A minibinder for 3-dehydroquinate dehydratase

A protein surface that mixes hydrocarbon, charge and exposed backbone poses a problem for any partner, which must make up for the water it displaces from each polar group. This site on the 3-dehydroquinate dehydratase of Actinomycetes has all three, along a β-strand edge and its neighboring helices. All structures and binding effects described here were computed from models of the complex, and none was measured.

Target sequence: MSEVLLLNGPNLGILGRREPEIYGTDTLADIEKYVAEEVAEAGWRVRSLQYDGEGEMVRAVQDNYDTVGAIVNPGALMIAGWSLRDALANYPRPWVEVHLSNVWARERFRHQSVLGPIATGVVFGLGADGYRLAARALVLRARPHDTEGGTPA

Starting binder: FKPEDITGIVIFKFGKDKEDFKKEVEELFKYLTDPDNDRSFLKDYDYELSEDEDYIFIYLRRKKQ

In the starting model, binder Ile9, Ile11 and Lys13 formed backbone hydrogen bonds with target Phe124, Val122 and Thr120. Binder Val10, Phe12, Leu28, Phe29 and Phe41 met the target helix bearing Leu133. Each variant altered the best design so far, and every edit refers to the 65-residue binder.

Glu27→Tyr/Phe41→Arg came out behind in the prediction. Loop residue Phe41 had rested against target Glu38, Asp129, Arg132, Leu133 and Arg136. Arginine formed a salt bridge to Asp129, but left Leu133 and lay near the positive Arg132, probably a poor exchange. Helix position 27 made no lasting contact either way.

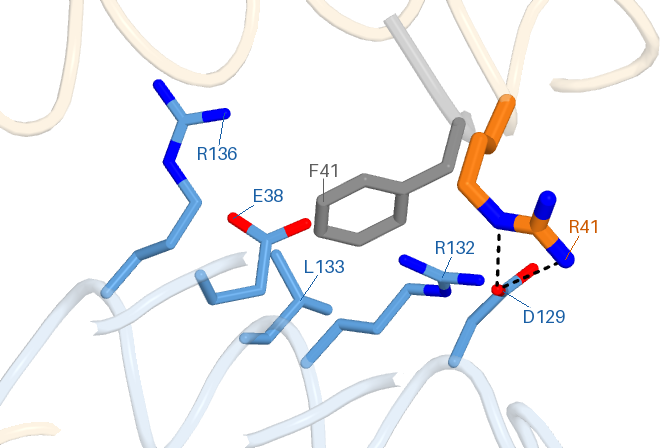
Phe41→Arg, with the old side chain gray, the new one orange, and target Glu38, Asp129, Arg132, Leu133 and Arg136 blue. Each close-up shows one of several predicted models, with close polar atoms joined by dashes; some don't hold up in repeat predictions, and the text doesn't count them.

Phe41→Gln/Tyr45→Asn was computed to be unfavorable. Glutamine only grazed the target, asparagine in the second strand lost the tyrosine's contact with target Leu126, and the binder shifted. The small amides apparently could not replace the broad faces of the rings.

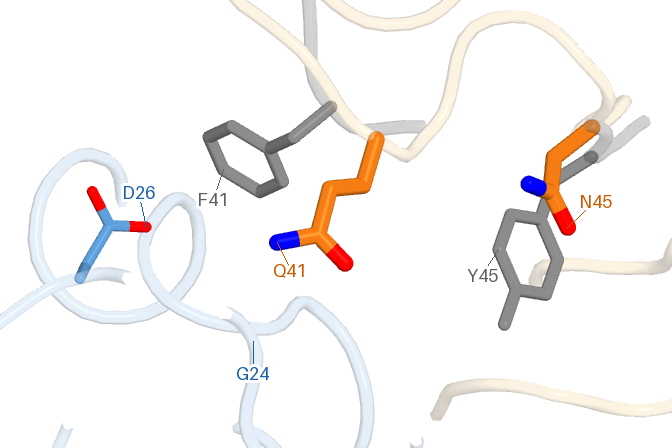
Phe41→Gln/Tyr45→Asn near target Gly24 and Asp26, with the old binder superimposed on the new pose.

Val10→Leu/Glu24→Ile was expected to hurt. Leucine in the first strand still met target Val123 and Leu133, and isoleucine in the helix still met target Leu140. Binder Phe41, however, drew away from target Glu38 and Arg136, so the cost may have been indirect.

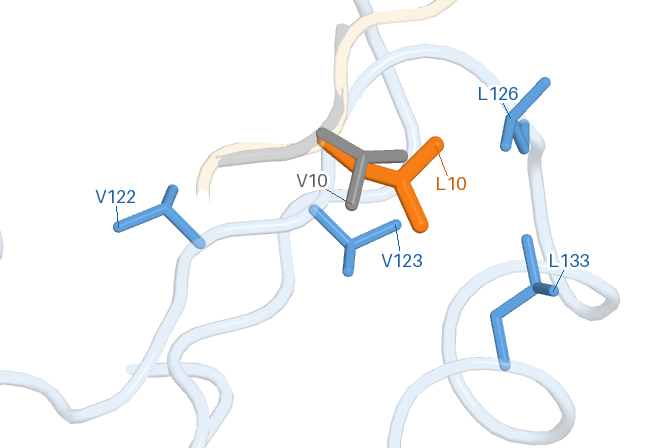
Val10→Leu with target Val122, Val123, Leu126 and Leu133.

Glu24→Arg was predicted to stabilize the complex and was carried forward. Arginine kept the contact with target Leu140 and added a hydrogen bond to its backbone, while binder Leu28 also reached that leucine. A long side chain tipped with hydrogen-bond donors plausibly suits this end of the target helix, where carbonyls tend to be available.

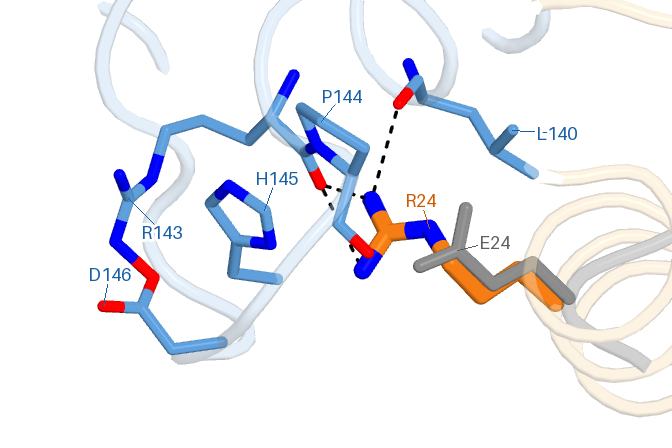
Glu24→Arg with target Leu140 and Arg143 through Asp146.

Thr7→Tyr/Arg24→Lys was predicted to destabilize the complex. Strand position 7 kept its backbone hydrogen bond to target Asn102. Lysine stayed against target Leu140 but lacked arginine's hydrogen bond. Either that loss or the larger residue at 7 could have been responsible.

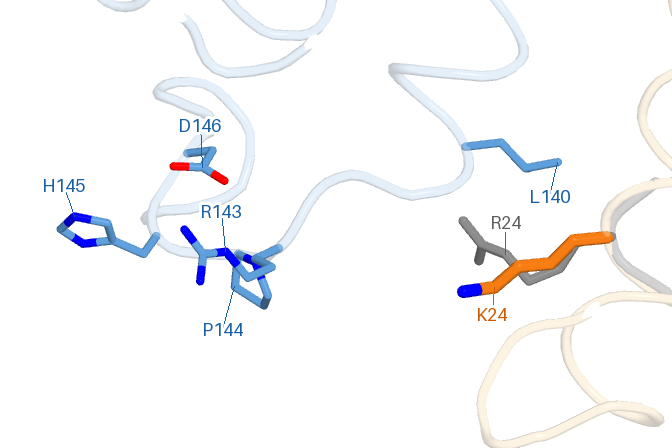
Arg24→Lys with target Leu140 and Arg143 through Asp146.

Ile6→Val left the prediction essentially unchanged and was not kept. This loop residue bonded to target Asn102 through its backbone, which valine did as well.

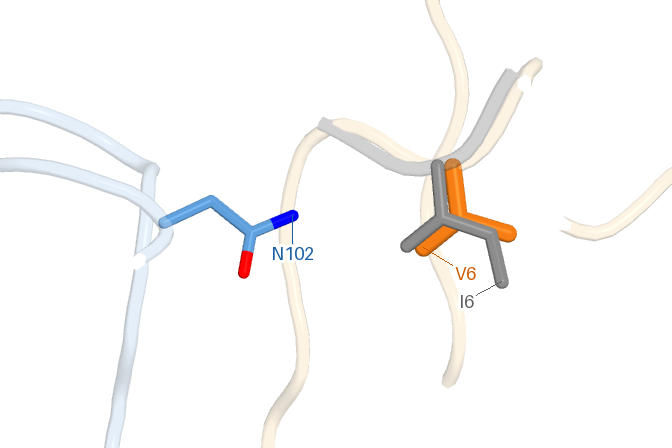
Ile6→Val beside target Asn102.

Val25→Leu/Phe41→Gln came out far behind in the prediction. Helix position 25 remained at the fringe of target Leu140, while glutamine replaced the ring's broad contact with a backbone hydrogen bond to target Asp129. The Arg24 hydrogen bond and the Tyr45 contact on the binder also disappeared, suggesting a disturbance well beyond the loop.

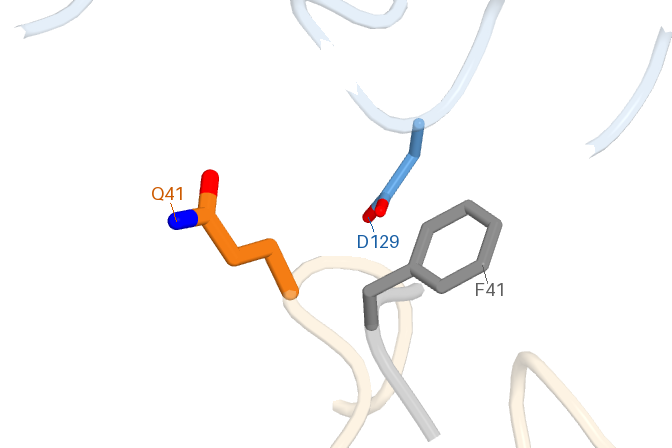
Phe41→Gln near target Asp129, with the old binder superimposed on the new pose.

Val10→Trp/Phe29→Val was computed to be unfavorable. Tryptophan kept valine's partners and extended to target Ala137, but the shortened helix residue 29 lost target Leu133, and binder Leu28 lost target Leu140. Extra bulk on the strand apparently did not compensate for less on the helix.

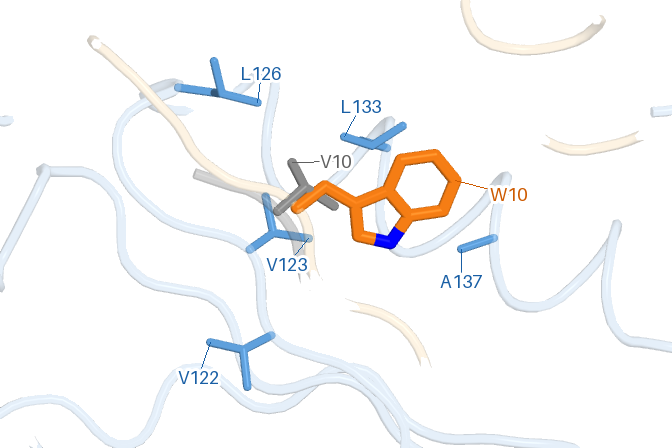
Val10→Trp with target Val123, Leu126, Leu133 and Ala137.

Thr7→Leu/Phe41→Tyr was expected to hurt. The backbone bond from position 7 survived. Tyrosine retained target Asp129, Arg132 and Leu133 but not target Glu38 or Arg136, and binder Val10 parted from Leu133. The added hydroxyl may have repositioned the ring, although its effect was not isolated.

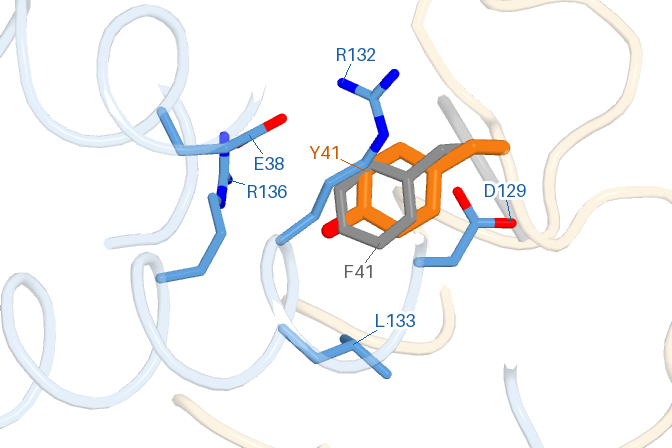
Phe41→Tyr with target Glu38, Asp129, Arg132, Leu133 and Arg136.

Lys2→Leu/Gly8→Ala came out ahead in the prediction, and both edits were retained. Glycine in the first strand had only skimmed the target, whereas alanine fitted against target Gly125 and Leu126. Binder Leu42 also replaced binder Leu60 against Leu126. Position 2 had no persistent contact, so the likelier contributor was alanine, whose methyl group can fill a small gap and restrict backbone motion.

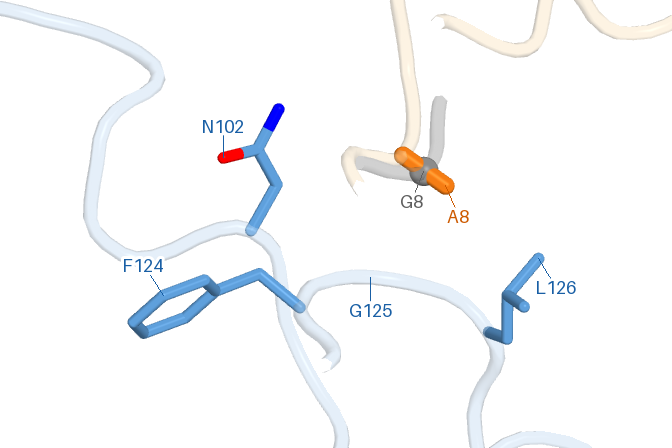
Gly8→Ala with target Asn102, Phe124, Gly125 and Leu126.

Val10→Met/Lys13→Val was predicted to destabilize the complex. Methionine added target Ala137 to the existing partners, and valine at strand position 13 preserved the backbone bonds to target Thr120 and Arg141. The contacts did not explain the result.

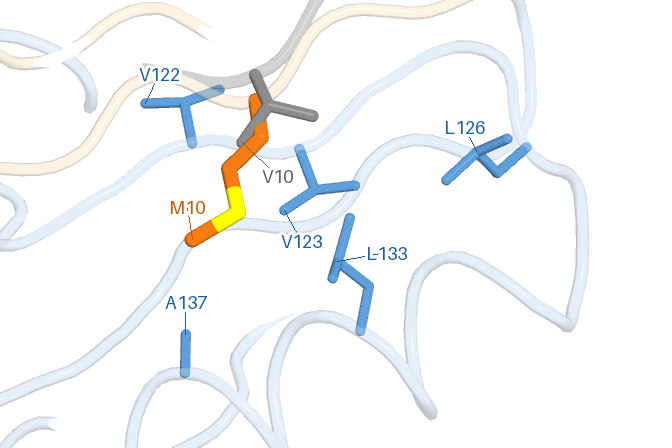
Val10→Met with target Val123, Leu126, Leu133 and Ala137.

Phe29→Asn/Phe41→Pro was computed to be strongly unfavorable. Both rings had covered target Leu133. Asparagine made no stable contact, and proline touched only target Asp129. Uncovering the leucine probably cost hydrophobic burial, and proline may also have constrained the loop.

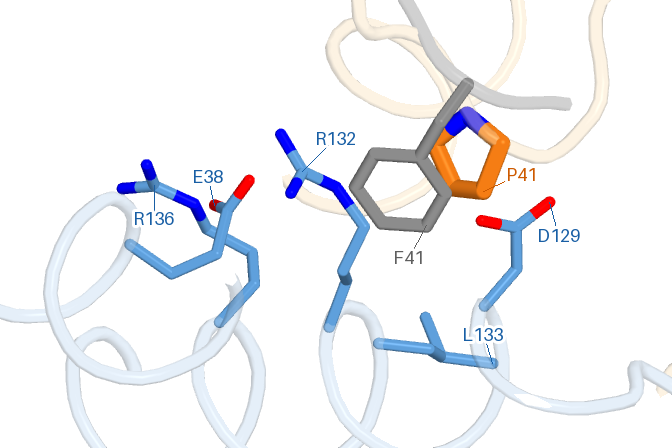
Phe41→Pro with target Glu38, Asp129, Arg132, Leu133 and Arg136.

Leu2→Tyr/Arg39→His came out about level in the prediction and was not adopted. Position 2 remained unengaged, and histidine gave up the loop arginine's salt bridge to target Glu41. That ion pair seemed to contribute little, as is common where water competes for the charges.

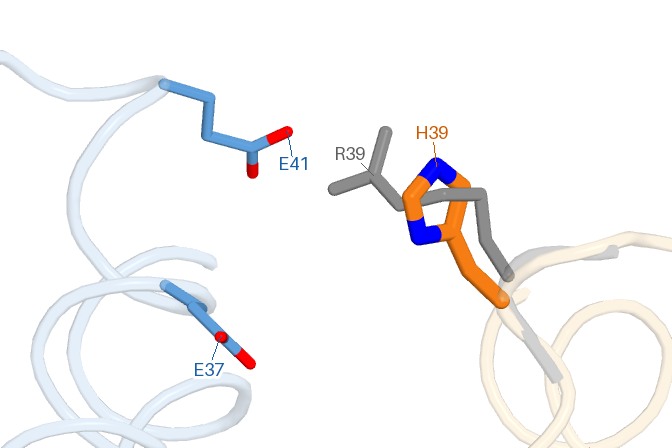
Arg39→His with target Glu37 and Glu41.

Val10→Ile/Arg24→Phe was expected to hurt greatly. Isoleucine kept valine's partners, while phenylalanine met target Leu140 and Arg141 instead of Leu140 and Arg143. Binder Lys13 lost its backbone bond to Arg141, and binder Phe21 left Leu140. A rigid ring may have fitted this helix end poorly, though the strand edit could have shared the cost.

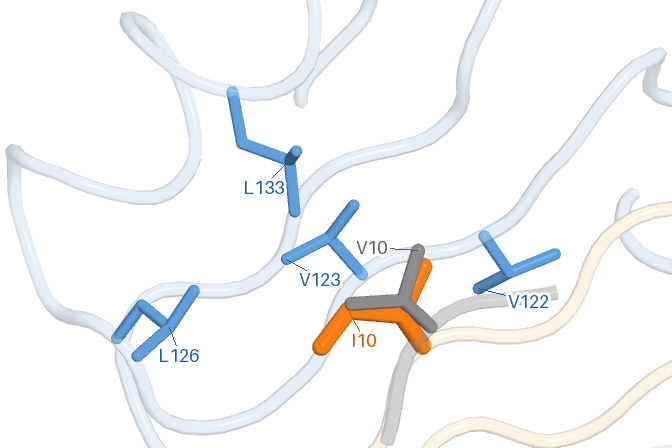
Val10→Ile with target Val122, Val123, Leu126 and Leu133.

Thr7→Phe/Tyr31→Gln fell behind in the prediction. Position 7 still bonded to target Asn102, and helix position 31 still only brushed target Arg136, so the contacts offered no explanation. The loss of threonine's preference for strands was one possibility.

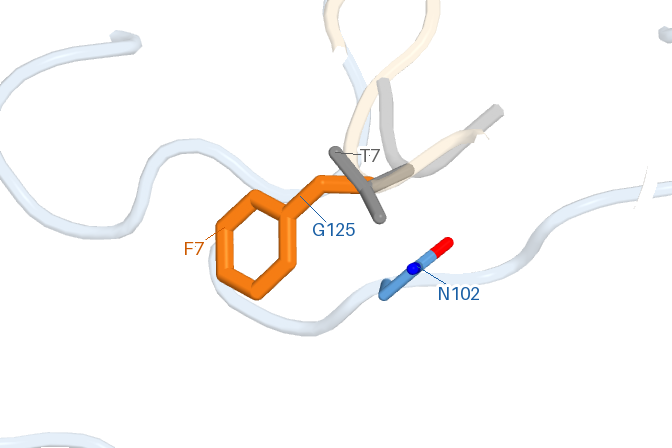
Thr7→Phe with target Asn102 and Gly125.

Phe1→Tyr/Arg24→Lys was computed to be roughly neutral and was set aside. The binder's first residue lost target Glu107, and lysine kept target Leu140 but not Arg143. This tolerance cast suspicion on the tyrosine in Thr7→Tyr/Arg24→Lys, although arginine in the present comparison had no hydrogen bond to Leu140 to lose.

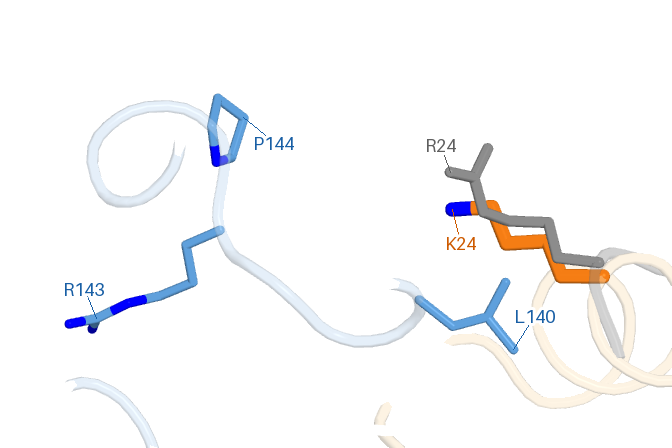
Arg24→Lys with target Leu140, Arg143 and Pro144.

Gly15→Met/Tyr31→Glu was expected to help, and the pair was carried forward. Both positions had been only marginally in contact. Methionine in the loop now lay along target Arg141, glutamate formed a salt bridge with target Arg136, and binder Phe12 gained target Leu133. The edits illustrated two ways to engage arginine, by covering its side chain or pairing its charge, but their contributions could not be separated.

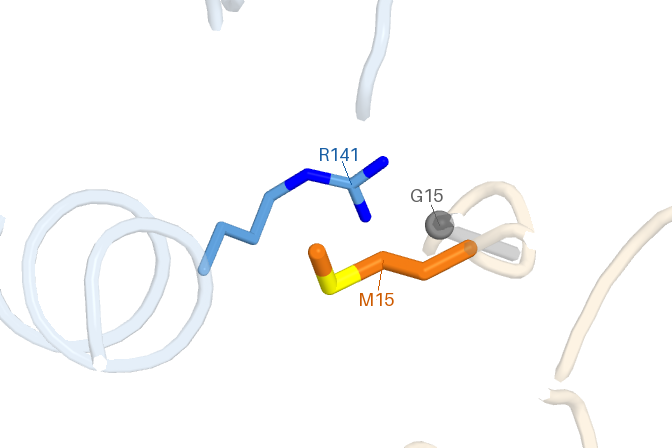
Gly15→Met beside target Arg141.

Leu28→Lys/Leu32→Lys was predicted to destabilize the complex severely. In the binder helix, Leu28 had lain against target Arg136 and Leu140, with Leu32 at the margin. The lysines gave up that packing and both brought positive charge near Arg136, probably adding repulsion to lost burial.

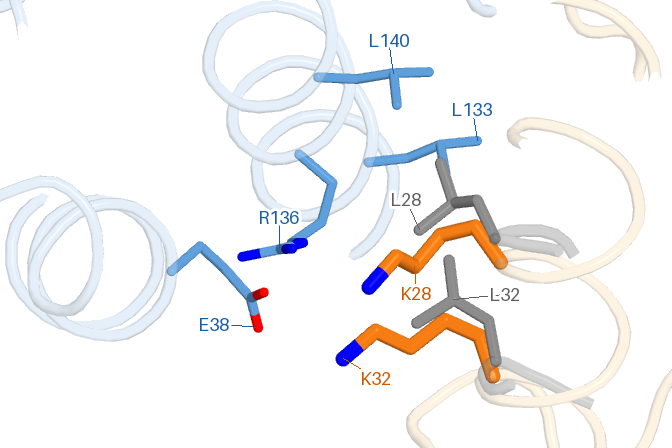
Leu28→Lys/Leu32→Lys with target Glu38, Leu133, Arg136 and Leu140.

Phe12→Glu/Asp52→Pro was computed to be unfavorable. Strand position 12 exchanged nonpolar contact with target Leu133 and Ala137 for a salt bridge to target Arg141, which may not have repaid the desolvation of a carboxylate. Position 52 stayed off the interface, though proline could have affected its loop.

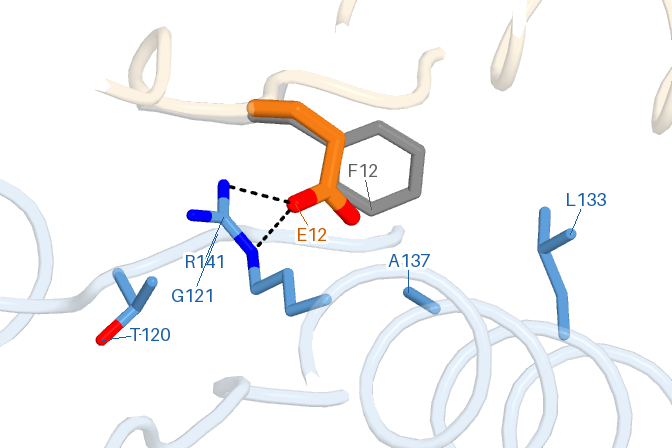
Phe12→Glu with target Thr120, Gly121, Leu133, Ala137 and Arg141.

The best design overall carried Lys2→Leu/Gly8→Ala/Gly15→Met/Glu24→Arg/Tyr31→Glu. It came out far ahead of the start in the prediction, with a confidently modelled interface.

Final binder: FLPEDITAIVIFKFMKDKEDFKKRVEELFKELTDPDNDRSFLKDYDYELSEDEDYIFIYLRRKKQ

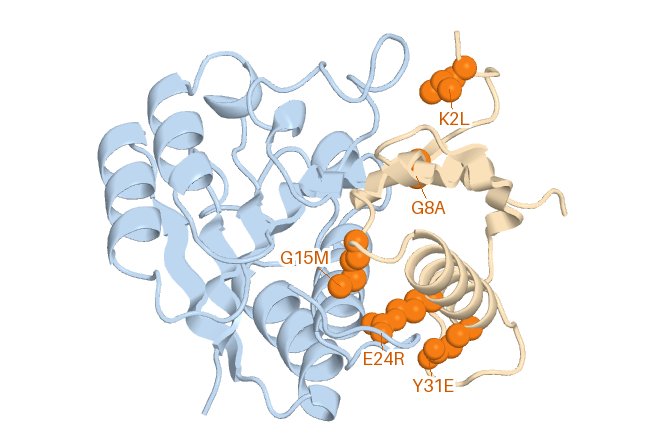
The final complex, with the target pale blue, the binder pale orange, and side chains that differ from the start as orange spheres.

Taken together, the predictions favored a binder that paired its backbone at positions 9, 11 and 13 with the target strand and covered target Leu133 with Val10, Phe12, Phe29 and Phe41. Every variant that replaced binder Thr7, Val10 or Phe41 fell behind, even with conservative replacements at 10 and 41, although each carried a second edit. Around this core, the preferred binder placed a small Ala8 against target Gly125 and Leu126, nonpolar Leu28 and acidic Glu31 at target Arg136, a flexible Met15 along target Arg141, and a long, basic Arg24 by target Leu140. The predictions argued against enlarging binder position 10, placing a nonpolar residue at 24, putting lysines beside target Arg136, and trading the interface's aromatic rings for polar groups, even when a salt bridge resulted.